Designing a minibinder against a bacterial phosphohistidine phosphatase

A phenylalanine sits on one of the helices of this target, a bacterial phosphohistidine phosphatase, in a site that mixes hydrophobic side chains with glutamates. A 68-residue minibinder meets it through its first and third helices. All structures and binding effects here are inferred by computation, not measured.

Target: MKKLIFIRHGRAEDQVAGISDFERSLTVKGKVISREMACRFKEKENKHGLLFITSPAFRALETAYIFAGEFGIKPEEIQIDSNLYFRADIKHLITILNKTDKEIETIALFGHNPSITELPDRLCRDGCEFLTKTSIVCISFPVSKWSELKTDSGKQEYFLKPVKKNEQDLYT

Starting binder: MSEKEELEKLDRDTLIVEGARIAYQVLKSGKELTEEIVIEKAKKYPQFSEEEIKRIAIFVVKMKDILN

The two are predicted to dock like this:
């Protein structure tokens, strides 16, 4: 059995003059929520046979490294794939899968909408719902090799959304 | 874990991305990206050892093809 996990980056700063979309970083709140979600992800997964692959955009990198920090995954163990930012479609995903070692049991992909929602939706037999920021969806496939993985054949194992805190009154 | 300790951990976990930001700015300016430039700029993070800074510099120089 192989698993693909799709993780949307956390809340990022708005784009301002002199800063490209690529350079947008997580807000402080986005970092905190990313750590909370990483802790919940750690309850579902372990680092054995787990590969992180991330978009190079700074908000996705920051999200991926916050997750790695909770798992004790070293920075050099994370793969960075530019097409998760520039061209994250099914064809590119298949390219990633075809070059992934069979000893890897689970791939966690850190990316952006719309593709981070569209990919799991196309992979799941029954589709998948929209991913909000810092959401996580896990899809399992009844295959022993990554090259055998097909669209419309996966099963959603879990879907994790950030829990919004009840906001205390701003005056207290 | 206190709020201060959490924020410090988050800063430590994401320090390599600060290295990537440094590398991106150097490349945008049209300058050649070197490990020495990244090391110099990363030293503003005193909680990290010189060895950790060197690892970050090596990593982000390898990223330059992705950042271009």
């Amino acid at each position: 059995m192989k698993k693909l996990i799709f993780i949307r980056h956390g809340r990022a700063e708005d784009q301002v003059a002199g800063i490209s979309d690529f350079e947008r970083s997580l807000t402080v709140k986005g970092k905190v929520i990313s750590r909370e979600m990483a802790c919940r992800f750690k309850e579902k997964e372990n680092k054995h046979g787990l590969l992180f692959i991330t978009s190079p955009a700074f908000r996705a990198l920051e999200t991926a490294y916050i997750f790695a920090g909770e798992f004790g995954i070293k920075p050099e163990e994370i793969q960075i794939d530019s097409n998760l930012y520039f061209r994250a479609d099914i064809k590119h995903l298949i390219t990633i899968l075809n070059k992934t070692d069979k000893e890897i049991e689970t791939i966690a992909l850190f990316g952006h909408n719309p593709s981070i929602t569209e990919l799991p939706d196309r992979l799941c037999r029954d589709g998948c719902e929209f991913l909000t920021k810092t959401s996580i969806v896990c899809i399992s496939f009844p295959v022993s090799k990554w090259s055998e993985l097909k669209t419309d054949s996966g099963k959603q194992e879990y879907f994790l959304k950030p829990v919004k805190k009840n906001e205390q009154d701003l005056y207290t | 874990m206190s709020e201060k300790e959490e924020l410090e951990k988050l800063d430590r976990d994401t320090l390599i991305v600060e290295g990537a930001r440094i590398a991106y700015q150097v490349l945008k300016s049209g300058k050649e990206l070197t490990e020495e430039i990244v090391i110099e700029k990363a030293k503003k993070y005193p909680q990290f050892s010189e060895e950790e800074i060197k690892r970050i510099a090596i990593f982000v120089v390898k990223m330059k093809d992705i950042l271009n």

Each variant is made from the current lead and compared with it. Changes always refer to the binder, and the residues they touch belong to the target.

Problem: In the starting design, Glu6 of the first helix forms a salt bridge with target Arg35, while Ile58 of the third has no steady contact. What does E6R/I58K do?

Solution: It is predicted to strengthen binding and becomes the current lead. The pose shifts: Arg6 has no steady partner, Lys58 packs against target Glu76, and binder Asp13 takes over the bridge to Arg35. Neither change can be credited alone.

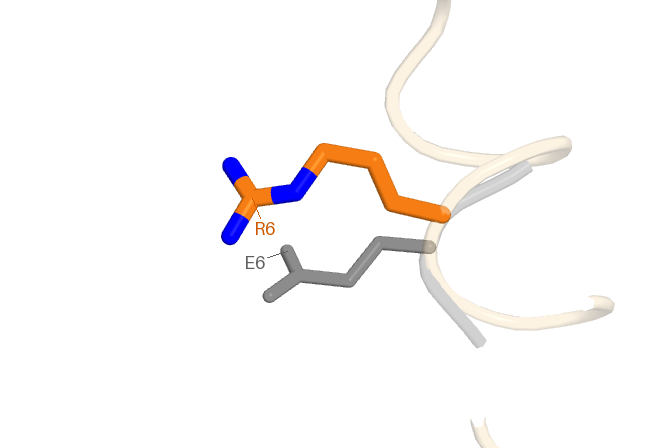
E6R, with the old side chain gray and the new orange; target residues, blue in these close-ups, are too distant to be drawn. Here and below, any dashes link polar atoms that lie close in one sampled model; the text counts only contacts that most of the models share.

Problem: Leu10 grazes target Val28, Lys31 and Arg35, Ile16 touches Tyr65, and Tyr24 lies against Phe22, Glu23 and Phe58. How does L10F/I16P/Y24L fare?

Solution: This is a poorer predicted binder. In a shifted pose, Phe10 finds no steady contact and Leu24 misses target Phe22. Pro16 reaches target Pro75, but proline may disturb the helix.

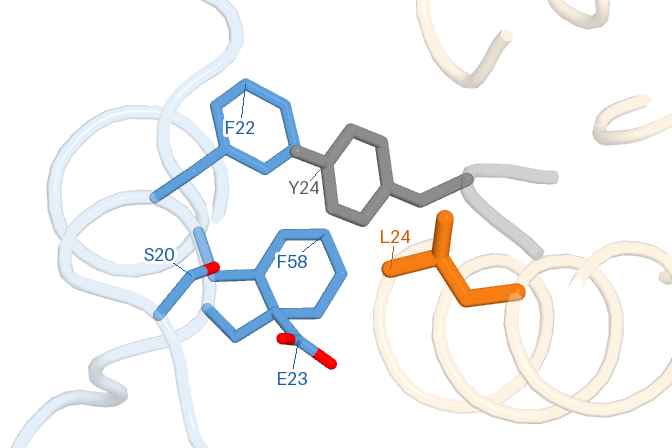
Y24L beside target Phe22, Glu23 and Phe58.

Problem: Arg21 packs against target Phe58, Arg55 pairs with Glu76, and Lys62 hydrogen-bonds to the backbone of Glu76 and Ile78. What follows from R21V/R55Y/K62H?

Solution: Binding is far less likely, by the model, which cannot place the binder reliably. Losing long, positive side chains near an acidic surface may be the cause.

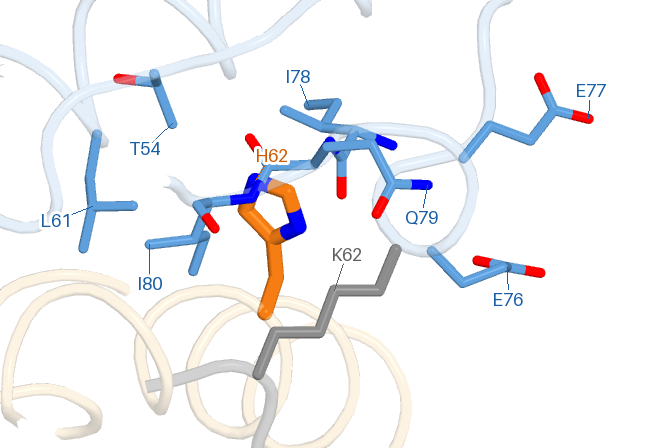
K62H near target Glu76, Ile78 and Ile80.

Problem: Tyr24 covers target Phe22, Glu23 and Phe58, Lys28 has no steady partner, and Arg55 bridges to Glu76. What about Y24R/K28L/R55T?

Solution: Predicted binding weakens greatly. Arg24 keeps its neighbours and adds a salt bridge to target Glu23, Leu28 stays unengaged, and Thr55 touches only Pro75. The new bridge apparently cannot offset losing the tyrosine ring, the Glu76 bridge or both.

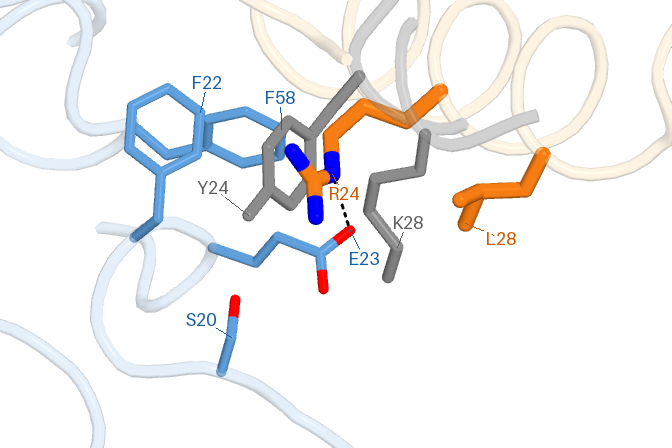
Y24R/K28L with target Phe22, Glu23 and Phe58.

Problem: Ala20 touches target Phe58, as does Tyr24, while Phe59 nestles among Thr54, Leu61, Pro75, Ile78 and Ile80. What does A20L/Y24R/F59V bring?

Solution: The variant is less likely to bind, by the model. Leu20 adds target Leu61, but Arg24 holds only Glu23, and Val59 reaches just Pro75 and Glu76. Reduced cover of target Phe22 and Phe58 may contribute.

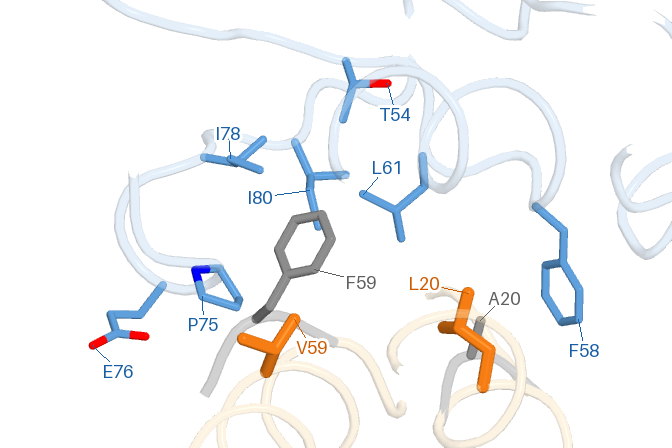
F59V/A20L with target Phe58, Leu61, Pro75 and Ile80.

Problem: Thr14, in the first helix, only brushes target Lys31. What happens with T14V, which trades a hydroxyl for a methyl?

Solution: It is a much poorer predicted binder. Val14 settles against target Glu62 and Ile66, but the pose moves and binder Asp13 loses its bridge to Arg35. Valine may favor a placement that suits the rest of this sequence badly.

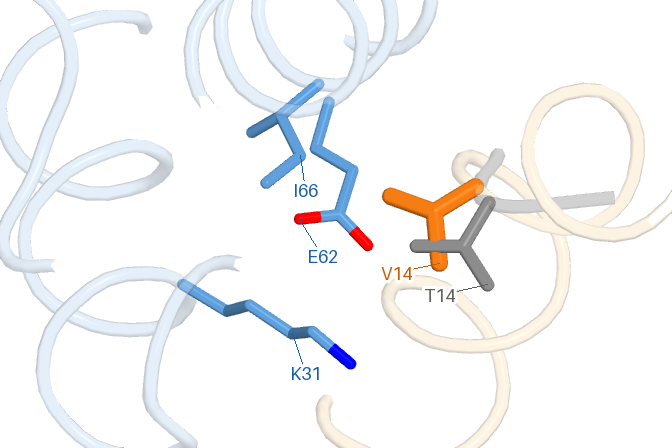
T14V with target Lys31, Glu62 and Ile66.

Problem: Arg6 has no steady contact, Thr14 brushes target Lys31, and Phe59 sits between Leu61, Pro75 and Ile80. How does R6M/T14V/F59L compare?

Solution: Predicted binding strengthens, making this the current lead. The pose shifts, with Met6 against target Val32 and Arg35, Val14 against Glu62 and Ile66, and Leu59 against Glu76. Binder Leu10 also regains Val32, Arg35 and Ile66. Since T14V alone fared badly, one or both companions seem to accommodate it.

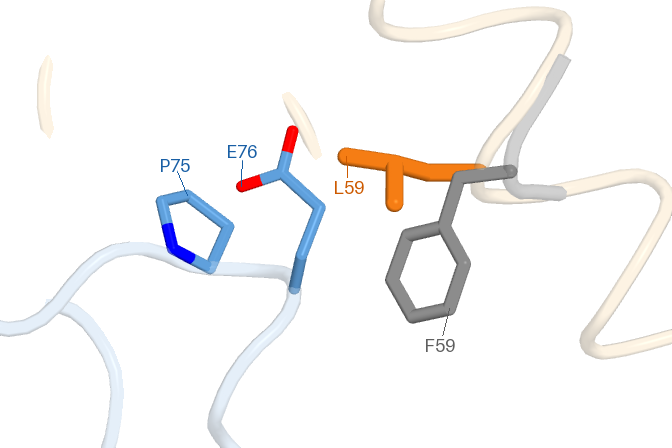
F59L beside target Pro75 and Glu76.

Problem: Met6 now rests on target Val32 and Arg35, and Leu59 on Glu76. What if M6E/L59F restores the starting residues?

Solution: The model finds binding far less likely. Glu6 bridges to target Arg35 but leaves Val32, and Phe59 merely skims Tyr65, Pro75 and Ile80. Both much poorer variants carrying Val14 also have Phe59, hinting that the two suit different poses.

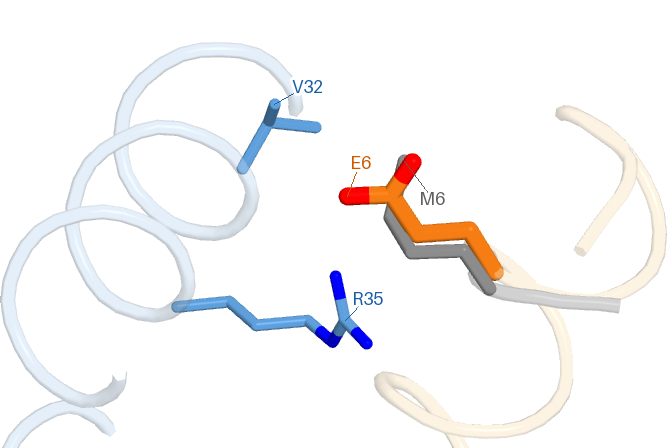
M6E beside target Val32 and Arg35.

Problem: Met63, in the third helix, packs against Ile80 on a target strand. What is the effect of M63T?

Solution: It is predicted to weaken binding sharply, and no dependable pose emerges. Threonine is probably too short to cover Ile80, and it is a poorer helix former.

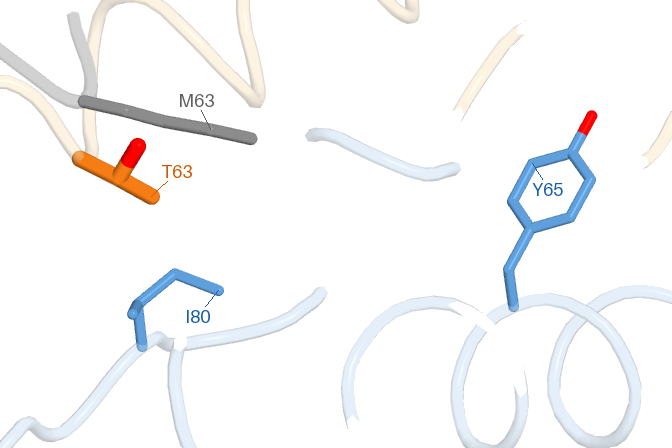
M63T with target Tyr65 and Ile80.

Problem: Met6 touches target Val32 and Arg35, and Val17 sits among Phe58, Leu61, Glu62 and Tyr65. What does M6E/V17G do?

Solution: Predicted binding is about unchanged, and the current lead stays. The pose shifts, Glu6 scarcely reaches target Val32, and Gly17 only grazes Phe58 and Glu62. The contacts do not explain this tolerance, but it casts suspicion on Phe59 in the earlier M6E/L59F.

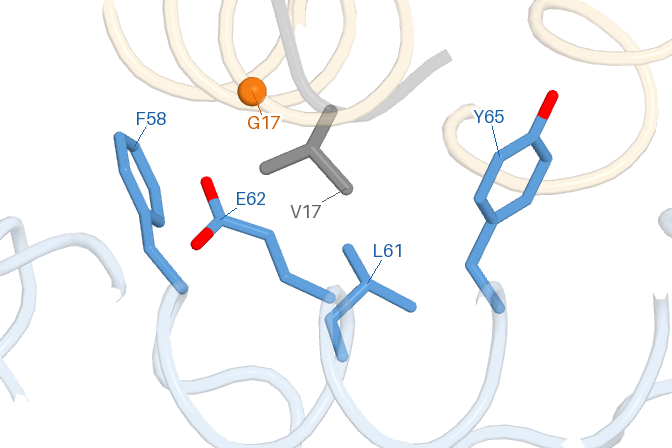
V17G with target Phe58, Leu61, Glu62 and Tyr65.

Problem: Leu10 lies against target Lys31, Val32, Arg35 and Ile66, Leu59 against Glu76, and binder Ile66 against Pro56 and Ile80. How does L10F/L59R/I66M fare?

Solution: The result is a far poorer predicted binder with no reliable placement. The larger or longer side chains may fit badly, though no single culprit is isolated.

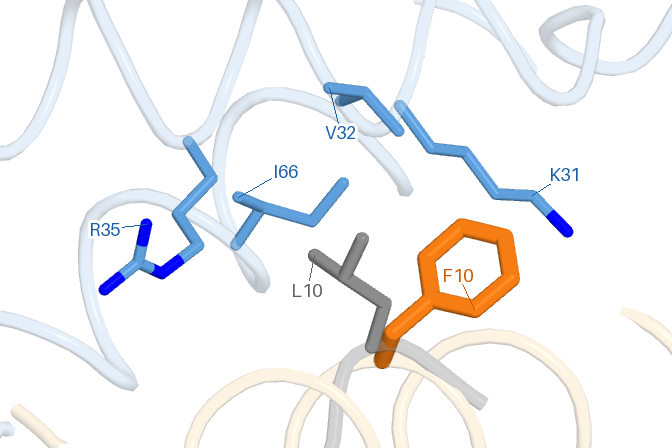
L10F with target Lys31, Val32, Arg35 and Ile66.

Problem: Arg21 now hydrogen-bonds to target Ser25 and the Glu23 backbone while covering Phe58; Arg55 pairs with Glu76, and Met63 touches Ile80. What about R21N/R55N/M63H?

Solution: By the model, it is much less likely to bind, and its pose is uncertain. Shorter, polar replacements probably give up both charge pairing and hydrophobic cover.

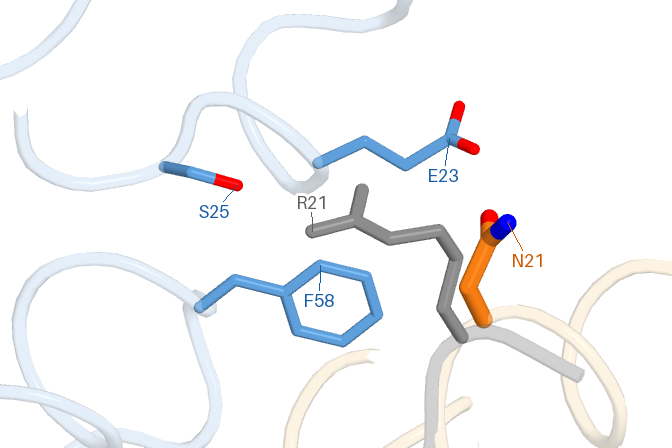
R21N near target Glu23, Ser25 and Phe58.

Problem: Arg21 links the target's Glu23 and Ser25 loop region with Phe58. What does R21S do alone?

Solution: Predicted binding weakens drastically, with no trustworthy pose. This isolates Arg21, whose reach and hydrogen-bonding tip serine presumably cannot replace.

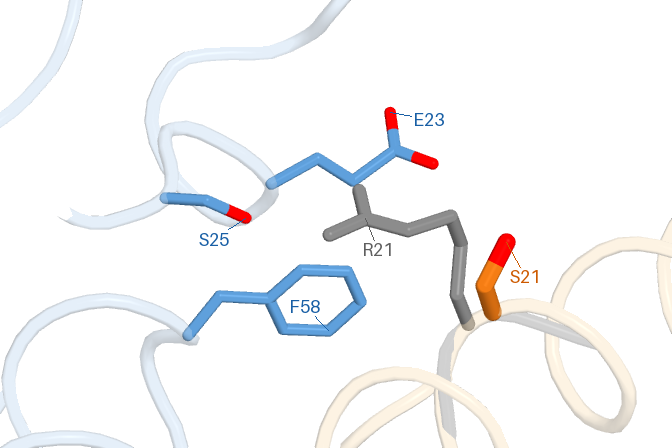
R21S near target Glu23, Ser25 and Phe58.

Problem: Asp11 grazes target Lys31, Ile16 touches Tyr65, and Arg21 meets Glu23, Ser25 and Phe58. What comes of D11P/I16L/R21Q?

Solution: It is a much poorer predicted binder and finds no settled position. Glutamine lacks arginine's charge and length, and proline may kink the first helix.

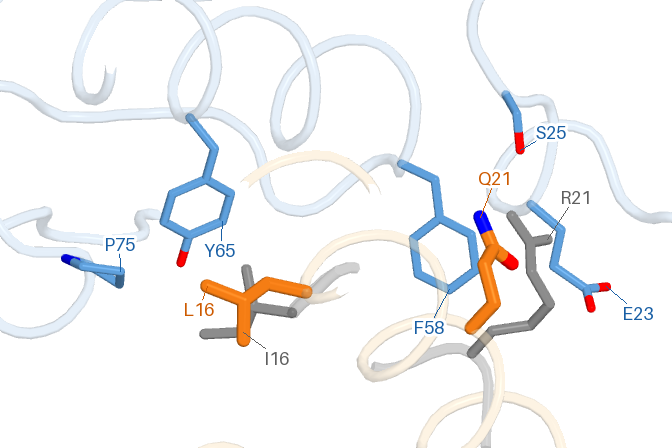
R21Q/I16L with target Glu23, Ser25, Phe58 and Tyr65.

Problem: Tyr24 spans target Phe22, Glu23 and Phe58. What happens with Y24N?

Solution: This change is predicted to weaken binding greatly. Asn24 makes no steady contact, and as the pose shifts, binder Leu10 loses target Val32 and Ile66. The tyrosine ring seems to anchor the whole helix.

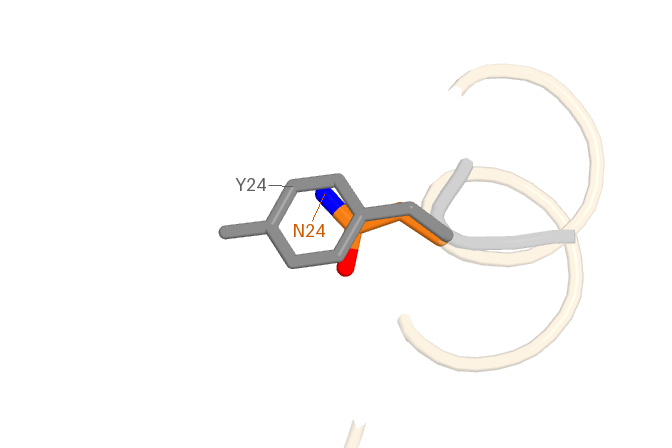
Y24N, with no target residue near enough to be drawn.

Problem: Met63 touches target Ile80. How does M63W compare?

Solution: It is more likely to bind, by the model, and becomes the current lead. Trp63 keeps Ile80 and adds target Tyr65, while binder Arg21 gains a salt bridge to Glu62. The broad ring probably covers hydrophobic surface that methionine left open.

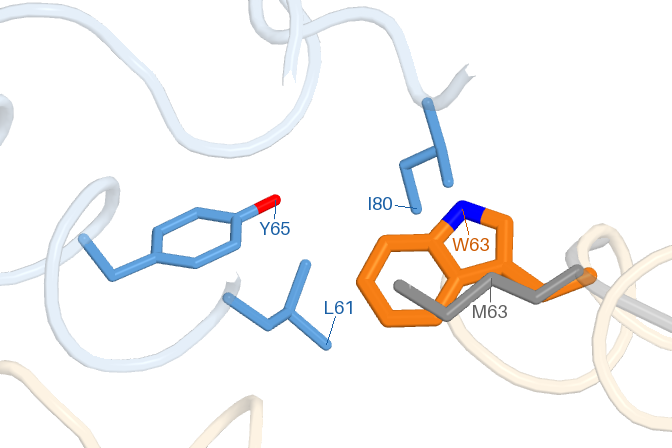
M63W with target Leu61, Tyr65 and Ile80.

Problem: Arg21 engages target Ser25, Phe58 and Glu62, and Tyr24 covers Phe22, Glu23 and Phe58. What does R21E/Y24E do?

Solution: Predicted binding weakens severely, and the binder cannot be placed with confidence. The new negative charges would probably repel target Glu23 and Glu62.

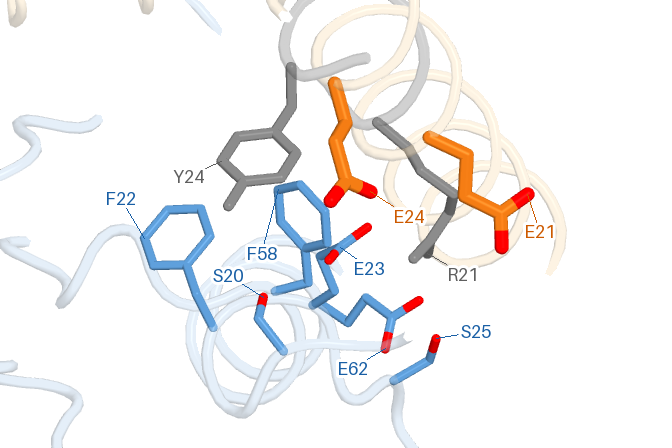
Y24E/R21E with target Phe22, Glu23, Phe58 and Glu62.

Problem: Val17 meets target Phe58, Leu61 and Glu62, Tyr24 lies beside Phe22, and Leu59 touches Pro75 and Glu76. How does V17W/Y24M/L59F fare?

Solution: Binding is far less likely, by the model, with no dependable pose. Tryptophan may crowd position 17, although the lost tyrosine or restored phenylalanine could also be responsible.

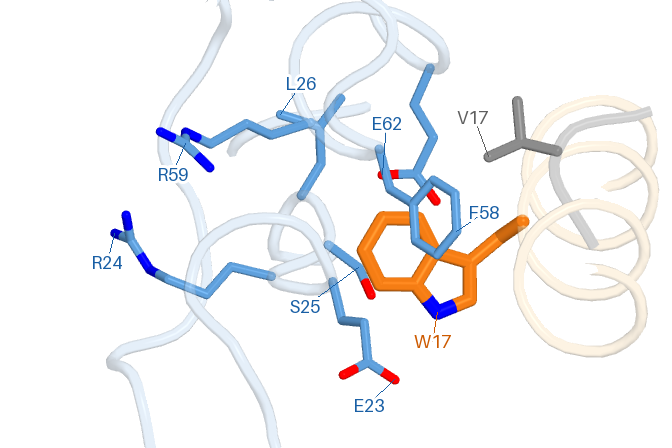
V17W with target Ser25, Phe58 and Glu62.

The best design overall is the M63W variant, carrying E6M/T14V/I58K/F59L/M63W relative to the start. It is a far better predicted binder, with a confidently modelled interface.

Final binder: MSEKEMLEKLDRDVLIVEGARIAYQVLKSGKELTEEIVIEKAKKYPQFSEEEIKRIAKLVVKWKDILN

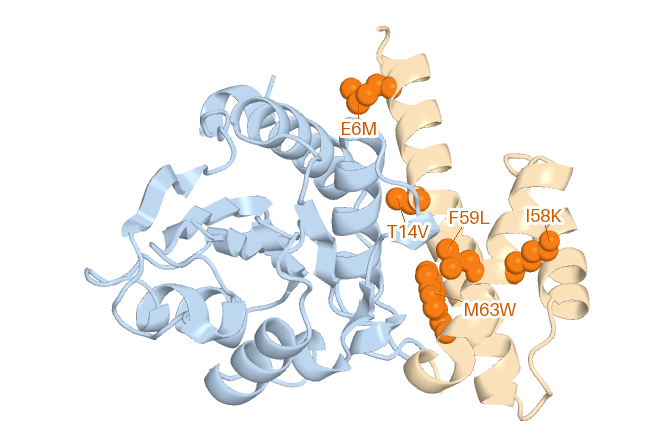
The final complex, target pale blue and binder pale orange, with side chains that differ from the start as orange spheres.

The predictions favor three binder positions most clearly: arginine at 21, reaching target Ser25, Phe58 and Glu62; tyrosine at 24, covering Phe22 and Phe58; and a large hydrophobic residue at 63, best tryptophan among those tried, over Tyr65 and Ile80. Met6, Leu10 and Val14 add hydrophobic packing around target Val32 and Ile66, though Val14 is favored only in combination, with Leu59 its likeliest partner. Position 17 appears to tolerate a small side chain.

The predictions argue against short polar residues at 21, 24 and 63. With less certainty, since these changes came in groups, they also disfavor negative charge near target Glu23 and Glu62, proline in the first helix, and added bulk at binder positions 10 and 17.